# Editing an antibody Fv against a DUF1659 protein

The target is a DUF1659 domain-containing protein from Peptococcus simiae, or possibly one domain of it.

Target sequence: MALTLKSKRLRVAMNVGEDAKGKKRIRSRSFANINFDANESQLHSACTAVASLLTGSPDEFSLVTENVLTAG

Starting Fv: VH: QVQLQESGPGLVKPSQTLSLTCTVSGYSITGGYDWNWIRQHPGKGLEWIGYIDEDGSTDYNPSLKSRVTISRDTSKNQFSLKLSSVTAADTAVYYCARLDGGDAYWGQGTLVTVSS VL: DVVMTQSPLSLPVTLGQPASISCRSSQSLVLNAALFFLEWFQQRPGQSPRLLIYGVSNRASGVPDRFSGSGSGTDFTLKISRVEAEDVGVYYCYQELVDTGTFGQGTKLEIK

The predicted pose of the binder on its target:
Amino acid sequence: MALTLKSKRLRVAMNVGEDAKGKKRIRSRSFANINFDANESQLHSACTAVASLLTGSPDEFSLVTENVLTAG
Amino acid sequence: QVQLQESGPGLVKPSQTLSLTCTVSGYSITGGYDWNWIRQHPGKGLEWIGYIDEDGSTDYNPSLKSRVTISRDTSKNQFSLKLSSVTAADTAVYYCARLDGGDAYWGQGTLVTVSS
Amino acid sequence: DVVMTQSPLSLPVTLGQPASISCRSSQSLVLNAALFFLEWFQQRPGQSPRLLIYGVSNRASGVPDRFSGSGSGTDFTLKISRVEAEDVGVYYCYQELVDTGTFGQGTKLEIK
């Protein structure tokens, strides 16, 4: 049994204000052009760097992966 | 497989609005990525016009921003370009494309001529 | 707004010889070790562009290994180790650093 990495991307979610009911509005951007050798600290730093260029304040950073499960 | 196809008039008169539609198959335009319009003037290079993303947010080339609107029809899986107040300088081949995510998919391009 | 400057704009090359194309950006396209915002496209005569290189140095699917990309910060290079006849066309660098995209002017590669 093996997991084979199919795709990997960073998601940067930004709080861009509130709607009319006071619920925070989230705008997300995804980045697939990442260095696959980067560790979690480098990935978090990349999210922080991207967030500094975007409107709003950081809400959540995540790493999204898709893997294929094979019989190995 | 993802395919993009441009459609719209090939001839537009000066001062009118250029209007093109990109039909996407093999992937939902709300599923991810930026959906771009790019143009290429005769004998010249590629010029990025703008995109609409999976959430419907847009960004445009600052030099064109006052004349450009990119929109979408999610029920038809289409996104569209409107360029207002055209002149002969807007004559170009127009492409729709998805350029991000480590793959790229381009339409075949459609020539739009702006002429009286 | 990020400006992308390519050199040379015209590149005549003898078959089998190497070719090198430079792209310089007005802002850094490498935010850190994890994110790289530089791509290279090839447009053969009469065709739509196709992706050659993404993330500065990664070859796209189906691209021969004679193509390679390198660079960091503001300076990037596309190399072809041995030019073949099918490599004739125009090469563009492209960036999409947060919310905008920009192409270089293009480099026309010709066989001399």
């Amino acid at each position: 049994m093996a997991l084979t990495l199919k795709s990997k991307r960073l998601r940067v979610a930004m709080n861009v204000g509130e709607d009319a009911k006071g619920k925070k509005r989230i705008r997300s951007r995804s980045f697939a052009n990442i260095n696959f050798d980067a560790n979690e600290s480098q990935l978090h730093s990349a999210c922080t760097a991207v967030a500094s260029l975007l409107t709003g304040s950081p809400d959540e950073f995540s790493l999204v992966t898709e893997n294929v499960l094979t019989a190995g | 497989q993802v395919q993009l196809q441009e459609s719209g008039p090939g001839l537009v008169k000066p001062s009118q609005t250029l209007s093109l539609t990109c039909t996407v198959s093999g992937y939902s335009i709300t599923g991810g990525y930026d959906w771009n319009w790019i143009r290429q003037h005769p004998g010249k290079g590629l010029e990025w016009i703008g995109y609409i993303d999976e959430d419907g947010s847009t960004d445009y080339n600052p030099s064109l921003k006052s004349r450009v609107t990119i929109s979408r029809d999610t029920s038809k899986n289409q996104f569209s370009l409107k360029l207002s107040s055209v002149t002969a300088a807007d004559t170009a081949v127009y492409y729709c494309a998805r350029l991000d995510g480590g793959d790229a998919y381009w339409g075949q391009g459609t020539l739009v001529t702006v002429s009286s | 707004d990020v400006v992308m400057t390519q050199s040379p704009l015209s590149l005549p090359v003898t078959l089998g010889q190497p070719a090198s194309i430079s792209c310089r950006s007005s802002q850094s396209l490498v935010l850190n070790a994890a994110l790289f915002f530089l791509e290279w496209f090839q447009q053969r005569p009469g065709q739509s562009p196709r992706l050659l290189i993404y993330g500065v140095s990664n070859r796209a699917s189906g691209v021969p290994d004679r193509f390679s990309g390198s660079g960091s910060g503001t300076d990037f290079t596309l190399k072809i180790s041995r030019v073949e006849a099918e490599d004739v066309g125009v090469y563009y660098c492209y960036q999409e650093l947060v919310d905008t995209g920009t192409f270089g002017q293009g480099t026309k590669l010709e066989i001399k």

The site spans arginine-rich strands (R9, R11 and R27 to F31), a loop from A32 onward, and a largely hydrophobic helical surface from Q42 to L53. Binder residues carry H: or L: for the heavy or light chain and are numbered sequentially along each; target residues have no prefix. All structures and effects here are predicted, and none is measured.

Each variant is built on the working design, the best so far, and compared with it.

## L:N32T + L:L97I

The starting Fv has no reliable placement on the target, so neither L:N32 in CDR-L1 nor L:L97 in CDR-L3 has known partners. The variant ranks about the same and is set aside. These modest changes of shape leave the pose unresolved.

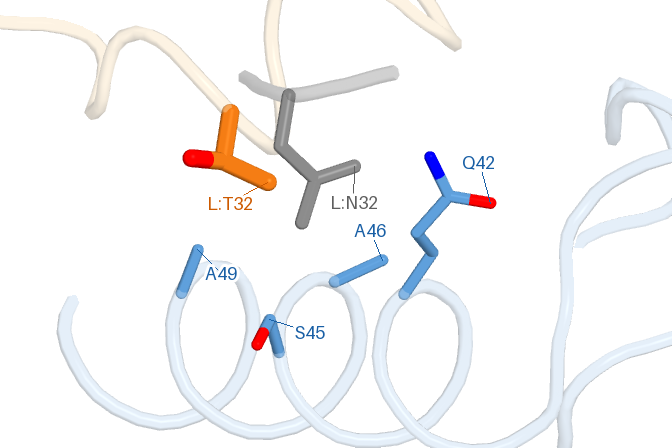
L:N32T near Q42, S45, A46 and A49, with the old side chain gray, the new one orange and target residues blue. Dashes in these pictures mark polar contacts in a single prediction; only those that persist from model to model count as bonds in the text.

## L:A34N + L:V98I

These edits put an amide in CDR-L1 and enlarge a branched side chain in CDR-L3, again with no contacts to go on. The ranking is essentially unchanged. Placement stays uncertain, and the starting design is retained.

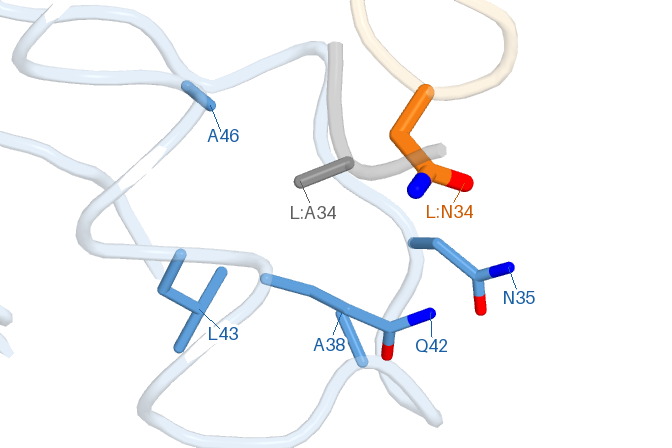
L:A34N with N35, A38, Q42, L43 and A46.

## H:D34Y

An aspartate in CDR-H1, its partners unknown, becomes tyrosine. This variant ranks higher and becomes the working design. A credible pose appears, with H:Y34 hydrogen bonding to the backbone of S30. The longer side chain probably reaches a strand edge that aspartate cannot.

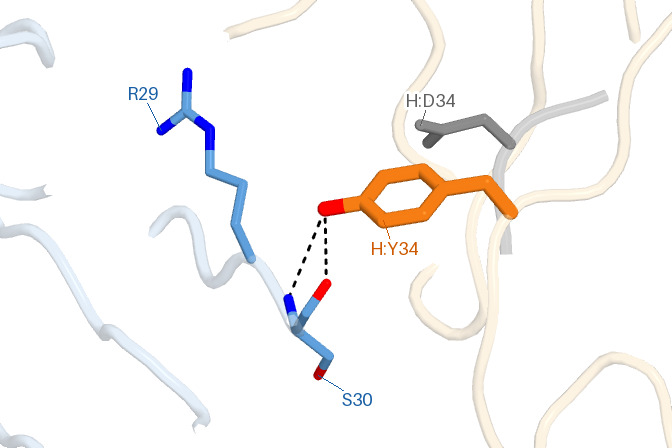
H:D34Y beside R29 and S30.

## H:G32F + L:E96S

H:G32 in CDR-H1 only grazes R9, as L:E96 in CDR-L3 does N33. The pair ranks lower and is dropped. The pose becomes uncertain again, so contacts offer no explanation, and neither edit can be singled out.

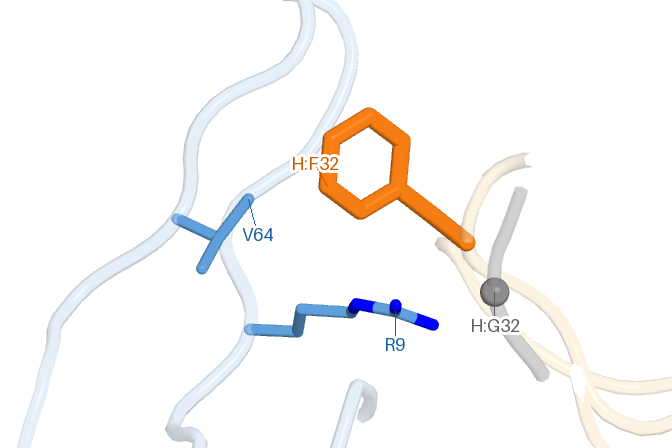
H:G32F with R9 and V64.

## L:F36S

The ring of L:F36 in CDR-L1 brushes N33 and N35. With serine, the design ranks higher, and the edit is kept. L:S36 still skims N33, while framework L:Y54 now lies against it and L:L35 leaves I34. Removing an underused ring may let this polar loop settle closer.

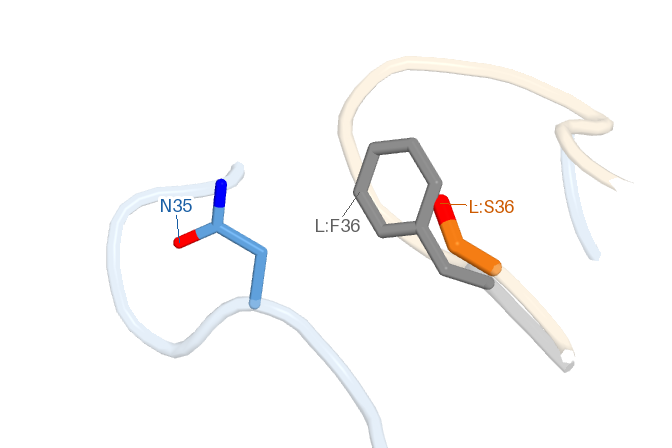
L:F36S near N35.

## H:S57D + H:G102Y

H:S57 in CDR-H2 rests on R27 and hydrogen bonds to it; H:G102 in CDR-H3 bonds to N33 through its backbone. Together the edits rank higher and are carried forward.

H:D57 makes a salt bridge with R27, and H:Y102 packs against N33 and F36 while hydrogen bonding to the I34 backbone. Hydrogen bonds also form from the H:G31 backbone to R9 and from H:E54 to S30, though L:Y54 leaves N33. Charge pairing and aromatic packing could both contribute.

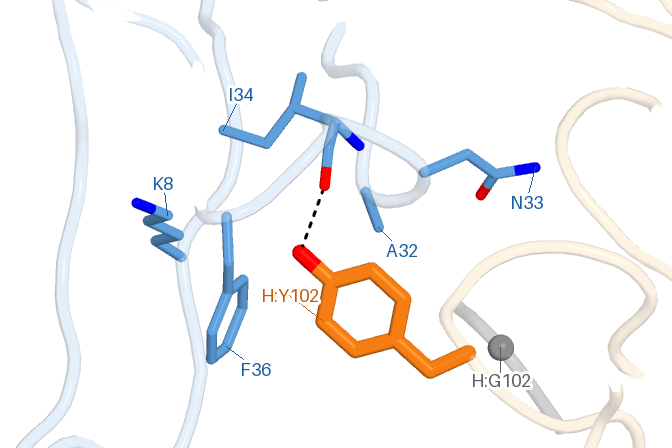
H:G102Y among K8, A32, N33, I34 and F36.

## L:L35I

L:L35 in CDR-L1 sits against F31 and A46. Its isomer ranks lower, so leucine stays. Isoleucine adds contacts with N33 and I34, but H:Y102 loses its hold on those same residues. Branching nearer the backbone may shift the target loop at the heavy chain's expense.

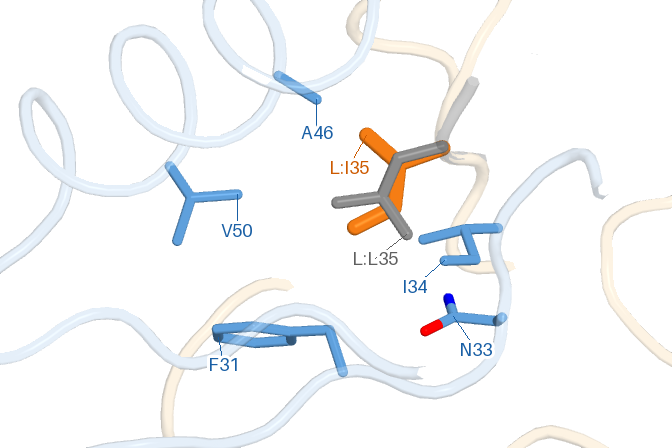
L:L35I with F31, N33, I34, A46 and V50.

## H:E54W + L:F37D

H:E54 in CDR-H2 pairs with R9 and R11 and bonds to S30, while L:F37 in CDR-L1 packs against F31. The variant ranks far lower and is discarded. Tryptophan lies on S28 and S30, aspartate hardly reaches N33, and the H:D55 bridge to R11 also breaks. Lost charge pairing and lost aromatic packing are both plausible causes, uncompensated by new contacts at R27 and R29.

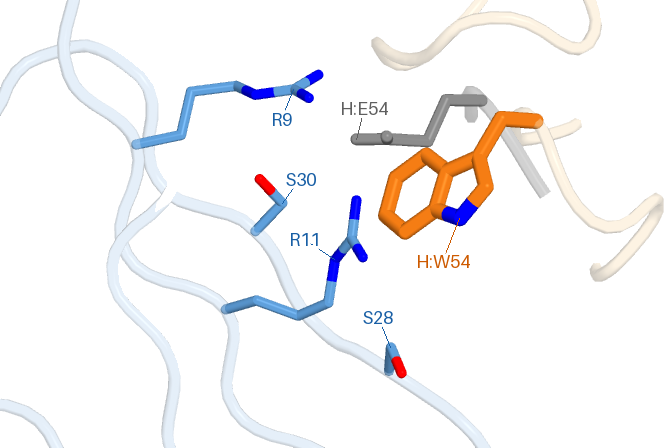
H:E54W with R9, R11, S28 and S30.

## L:L31F

In CDR-L1, L:L31 contacts A49 and V50 on the helix. Phenylalanine ranks lower and is not adopted. It touches A49 and L53, and its neighbours gain hydrophobic contacts, but the heavy chain loses interactions with R9, S30 and A32. The larger ring may tilt the Fv away from the strands.

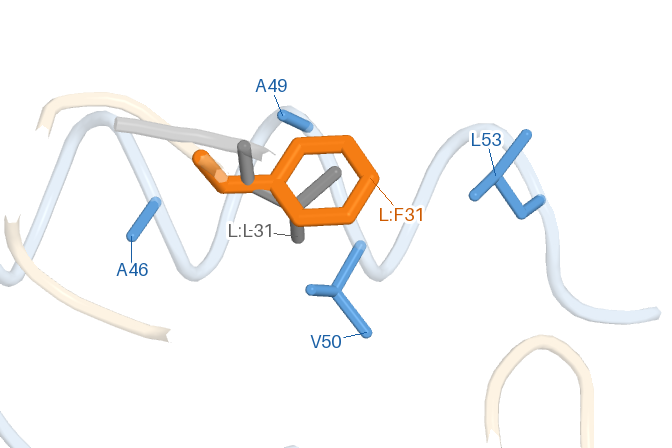
L:L31F against A46, A49, V50 and L53.

## H:Y33F + H:D100S

H:Y33 in CDR-H1 leans on A32, and H:D100 in CDR-H3 makes glancing contact with A32 and N33. This combination ranks lower, leaving the working design unchanged. Phenylalanine finds no lasting partner, serine remains peripheral, and H:Y102 lets go of N33 and I34. The grip on the loop seems to loosen, through either edit or both.

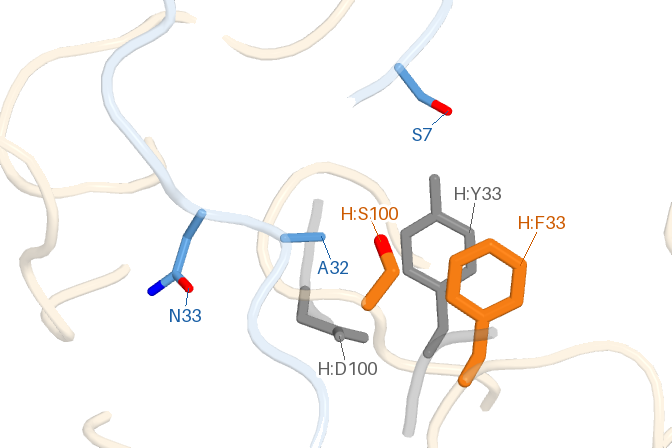
H:Y33F + H:D100S near S7, A32 and N33.

## H:D57R

H:D57 lies along R27 and pairs with its charge. Reversing that charge ranks far lower, and aspartate remains. Arginine still packs there but brings positive charges together, and contacts with S30 and A32 are lost. Repulsion is the likely cause, consistent with both serine and aspartate being accommodated here.

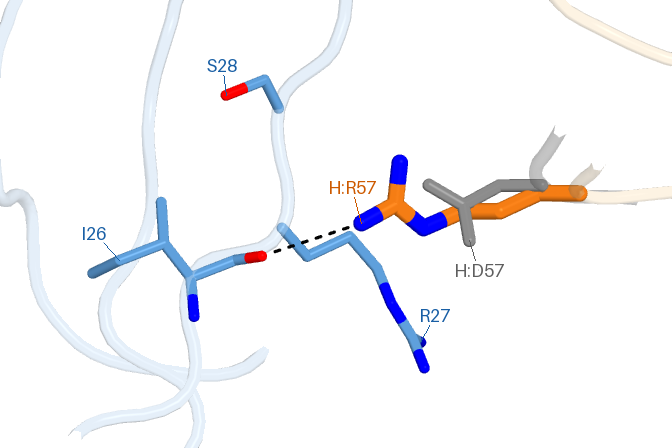
H:D57R beside I26, R27 and S28.

## H:G101R

H:G101 in CDR-H3 uses its backbone to hydrogen bond with N33. The arginine variant ranks far lower and is rejected. Side-chain packing on N33 replaces that bond, and heavy-chain contacts with R9, S30 and A32 disappear. This close approach probably leaves little room for a long, charged side chain.

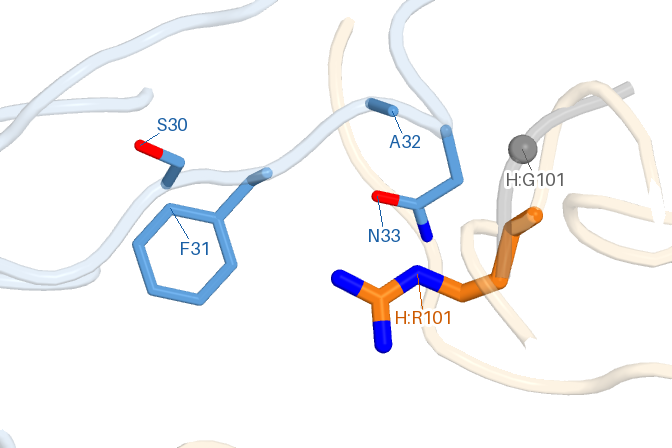
H:G101R with S30, F31, A32 and N33.

## H:E54H + L:N32Y

H:E54 engages R9, R11 and S30; L:N32 bonds to the Q42 backbone and touches A46. Replacing both ranks lower, so both stay. Histidine makes no persistent contact, tyrosine rests on S45 without the hydrogen bond, and H:D55 again loses R11. This fits a need for acid at H:54, although neither replacement there is tested alone.

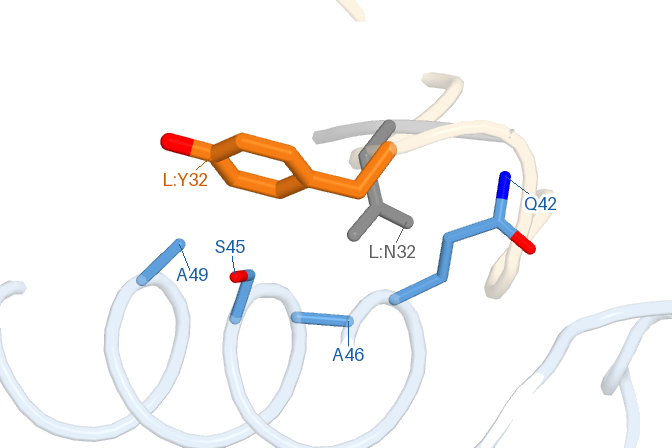
L:N32Y with Q42, S45, A46 and A49.

## H:D55S

H:D55 in CDR-H2 forms a salt bridge with R11. Serine ranks lower and is passed over. It has no stable partner, and contacts with R9, S30 and A32 fall away too, suggesting that the bridge helps position the surrounding loops.

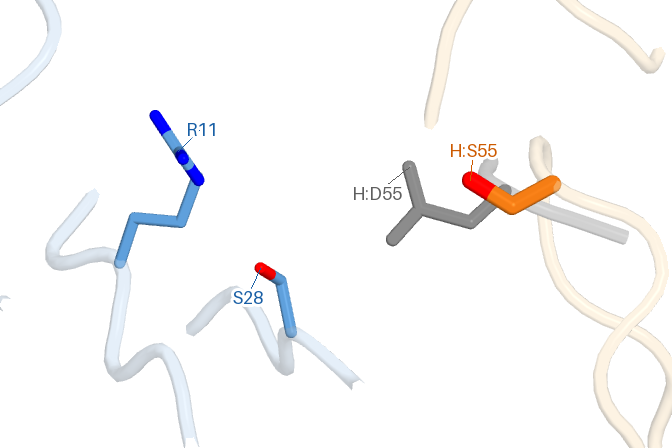
H:D55S near R11 and S28.

## H:D100G + L:L38G

H:D100 only skirts A32 and N33, and L:L38 in CDR-L1 has no consistent target contact. The double glycine variant ranks higher and becomes the working design. H:G100 makes a main-chain hydrogen bond with the A32 backbone, L:Y54 returns to N33, and L:G38 stays clear of the target. Glycine may permit an approach that aspartate and serine do not, though the light-chain edit could help indirectly.

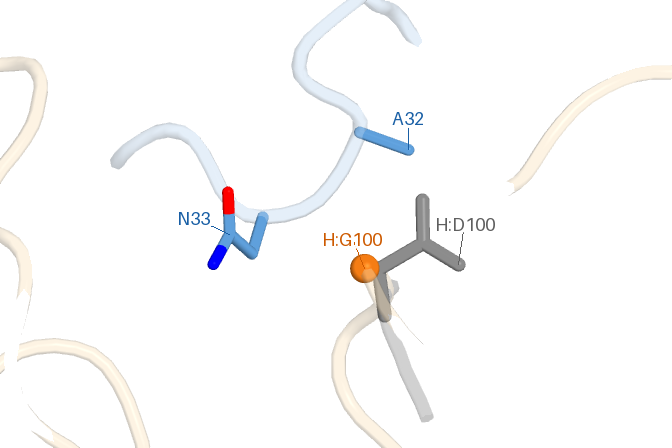
H:D100G beside A32 and N33.

## H:D55E

Here H:D55, the partner of R11, is lengthened by a methylene with its charge intact. The result ranks lower and is not kept. Glutamate still bridges to R11, but H:E54 no longer does. The longer acid apparently displaces its neighbour, so geometry seems to matter alongside charge.

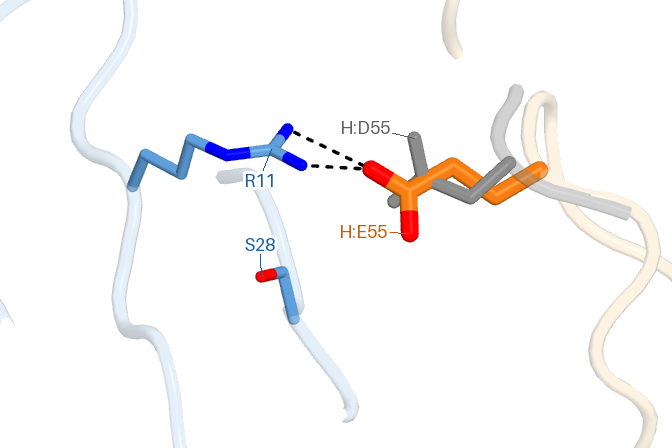
H:D55E near R11 and S28.

## The final design and what the target wants

The best design carries H:D34Y + H:S57D + H:D100G + H:G102Y + L:F36S + L:L38G. It ranks far higher than the start and has a confidently predicted interface.

Final Fv: VH: QVQLQESGPGLVKPSQTLSLTCTVSGYSITGGYYWNWIRQHPGKGLEWIGYIDEDGDTDYNPSLKSRVTISRDTSKNQFSLKLSSVTAADTAVYYCARLGGYDAYWGQGTLVTVSS VL: DVVMTQSPLSLPVTLGQPASISCRSSQSLVLNAALSFGEWFQQRPGQSPRLLIYGVSNRASGVPDRFSGSGSGTDFTLKISRVEAEDVGVYYCYQELVDTGTFGQGTKLEIK

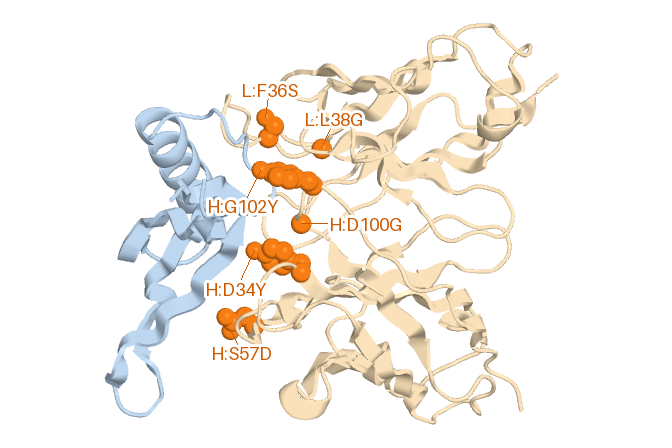
The final complex, with the target pale blue, the binder pale orange and side chains that differ from the start as orange spheres.

The predictions favor acids facing the arginines: H:E54 at R9 and R11, the short H:D55 at R11, and H:D57 with H:D59 at R27, which H:Y51 also hydrogen bonds. L:D99 pairs with R29.

From S30 to N35, they favor hydrogen bonds to the target backbone, made by tyrosines at H:34 and H:102 and by the main chain of H:G100 and L:A34. H:Y33 covers A32, while glycine at H:101 and serine at L:36 appear to leave room for the loop.

The hydrophobic surface suits leucines at L:31 and L:35, with L:L35 and L:F37 against F31, L:L97 and L:V98 around L53, and L:N32 bonding to the Q42 backbone. The predictions argue against positive charge facing R27, loss of the CDR-H2 acids, a large side chain at H:101, and extra light-chain packing that costs the heavy chain its hydrogen bonds.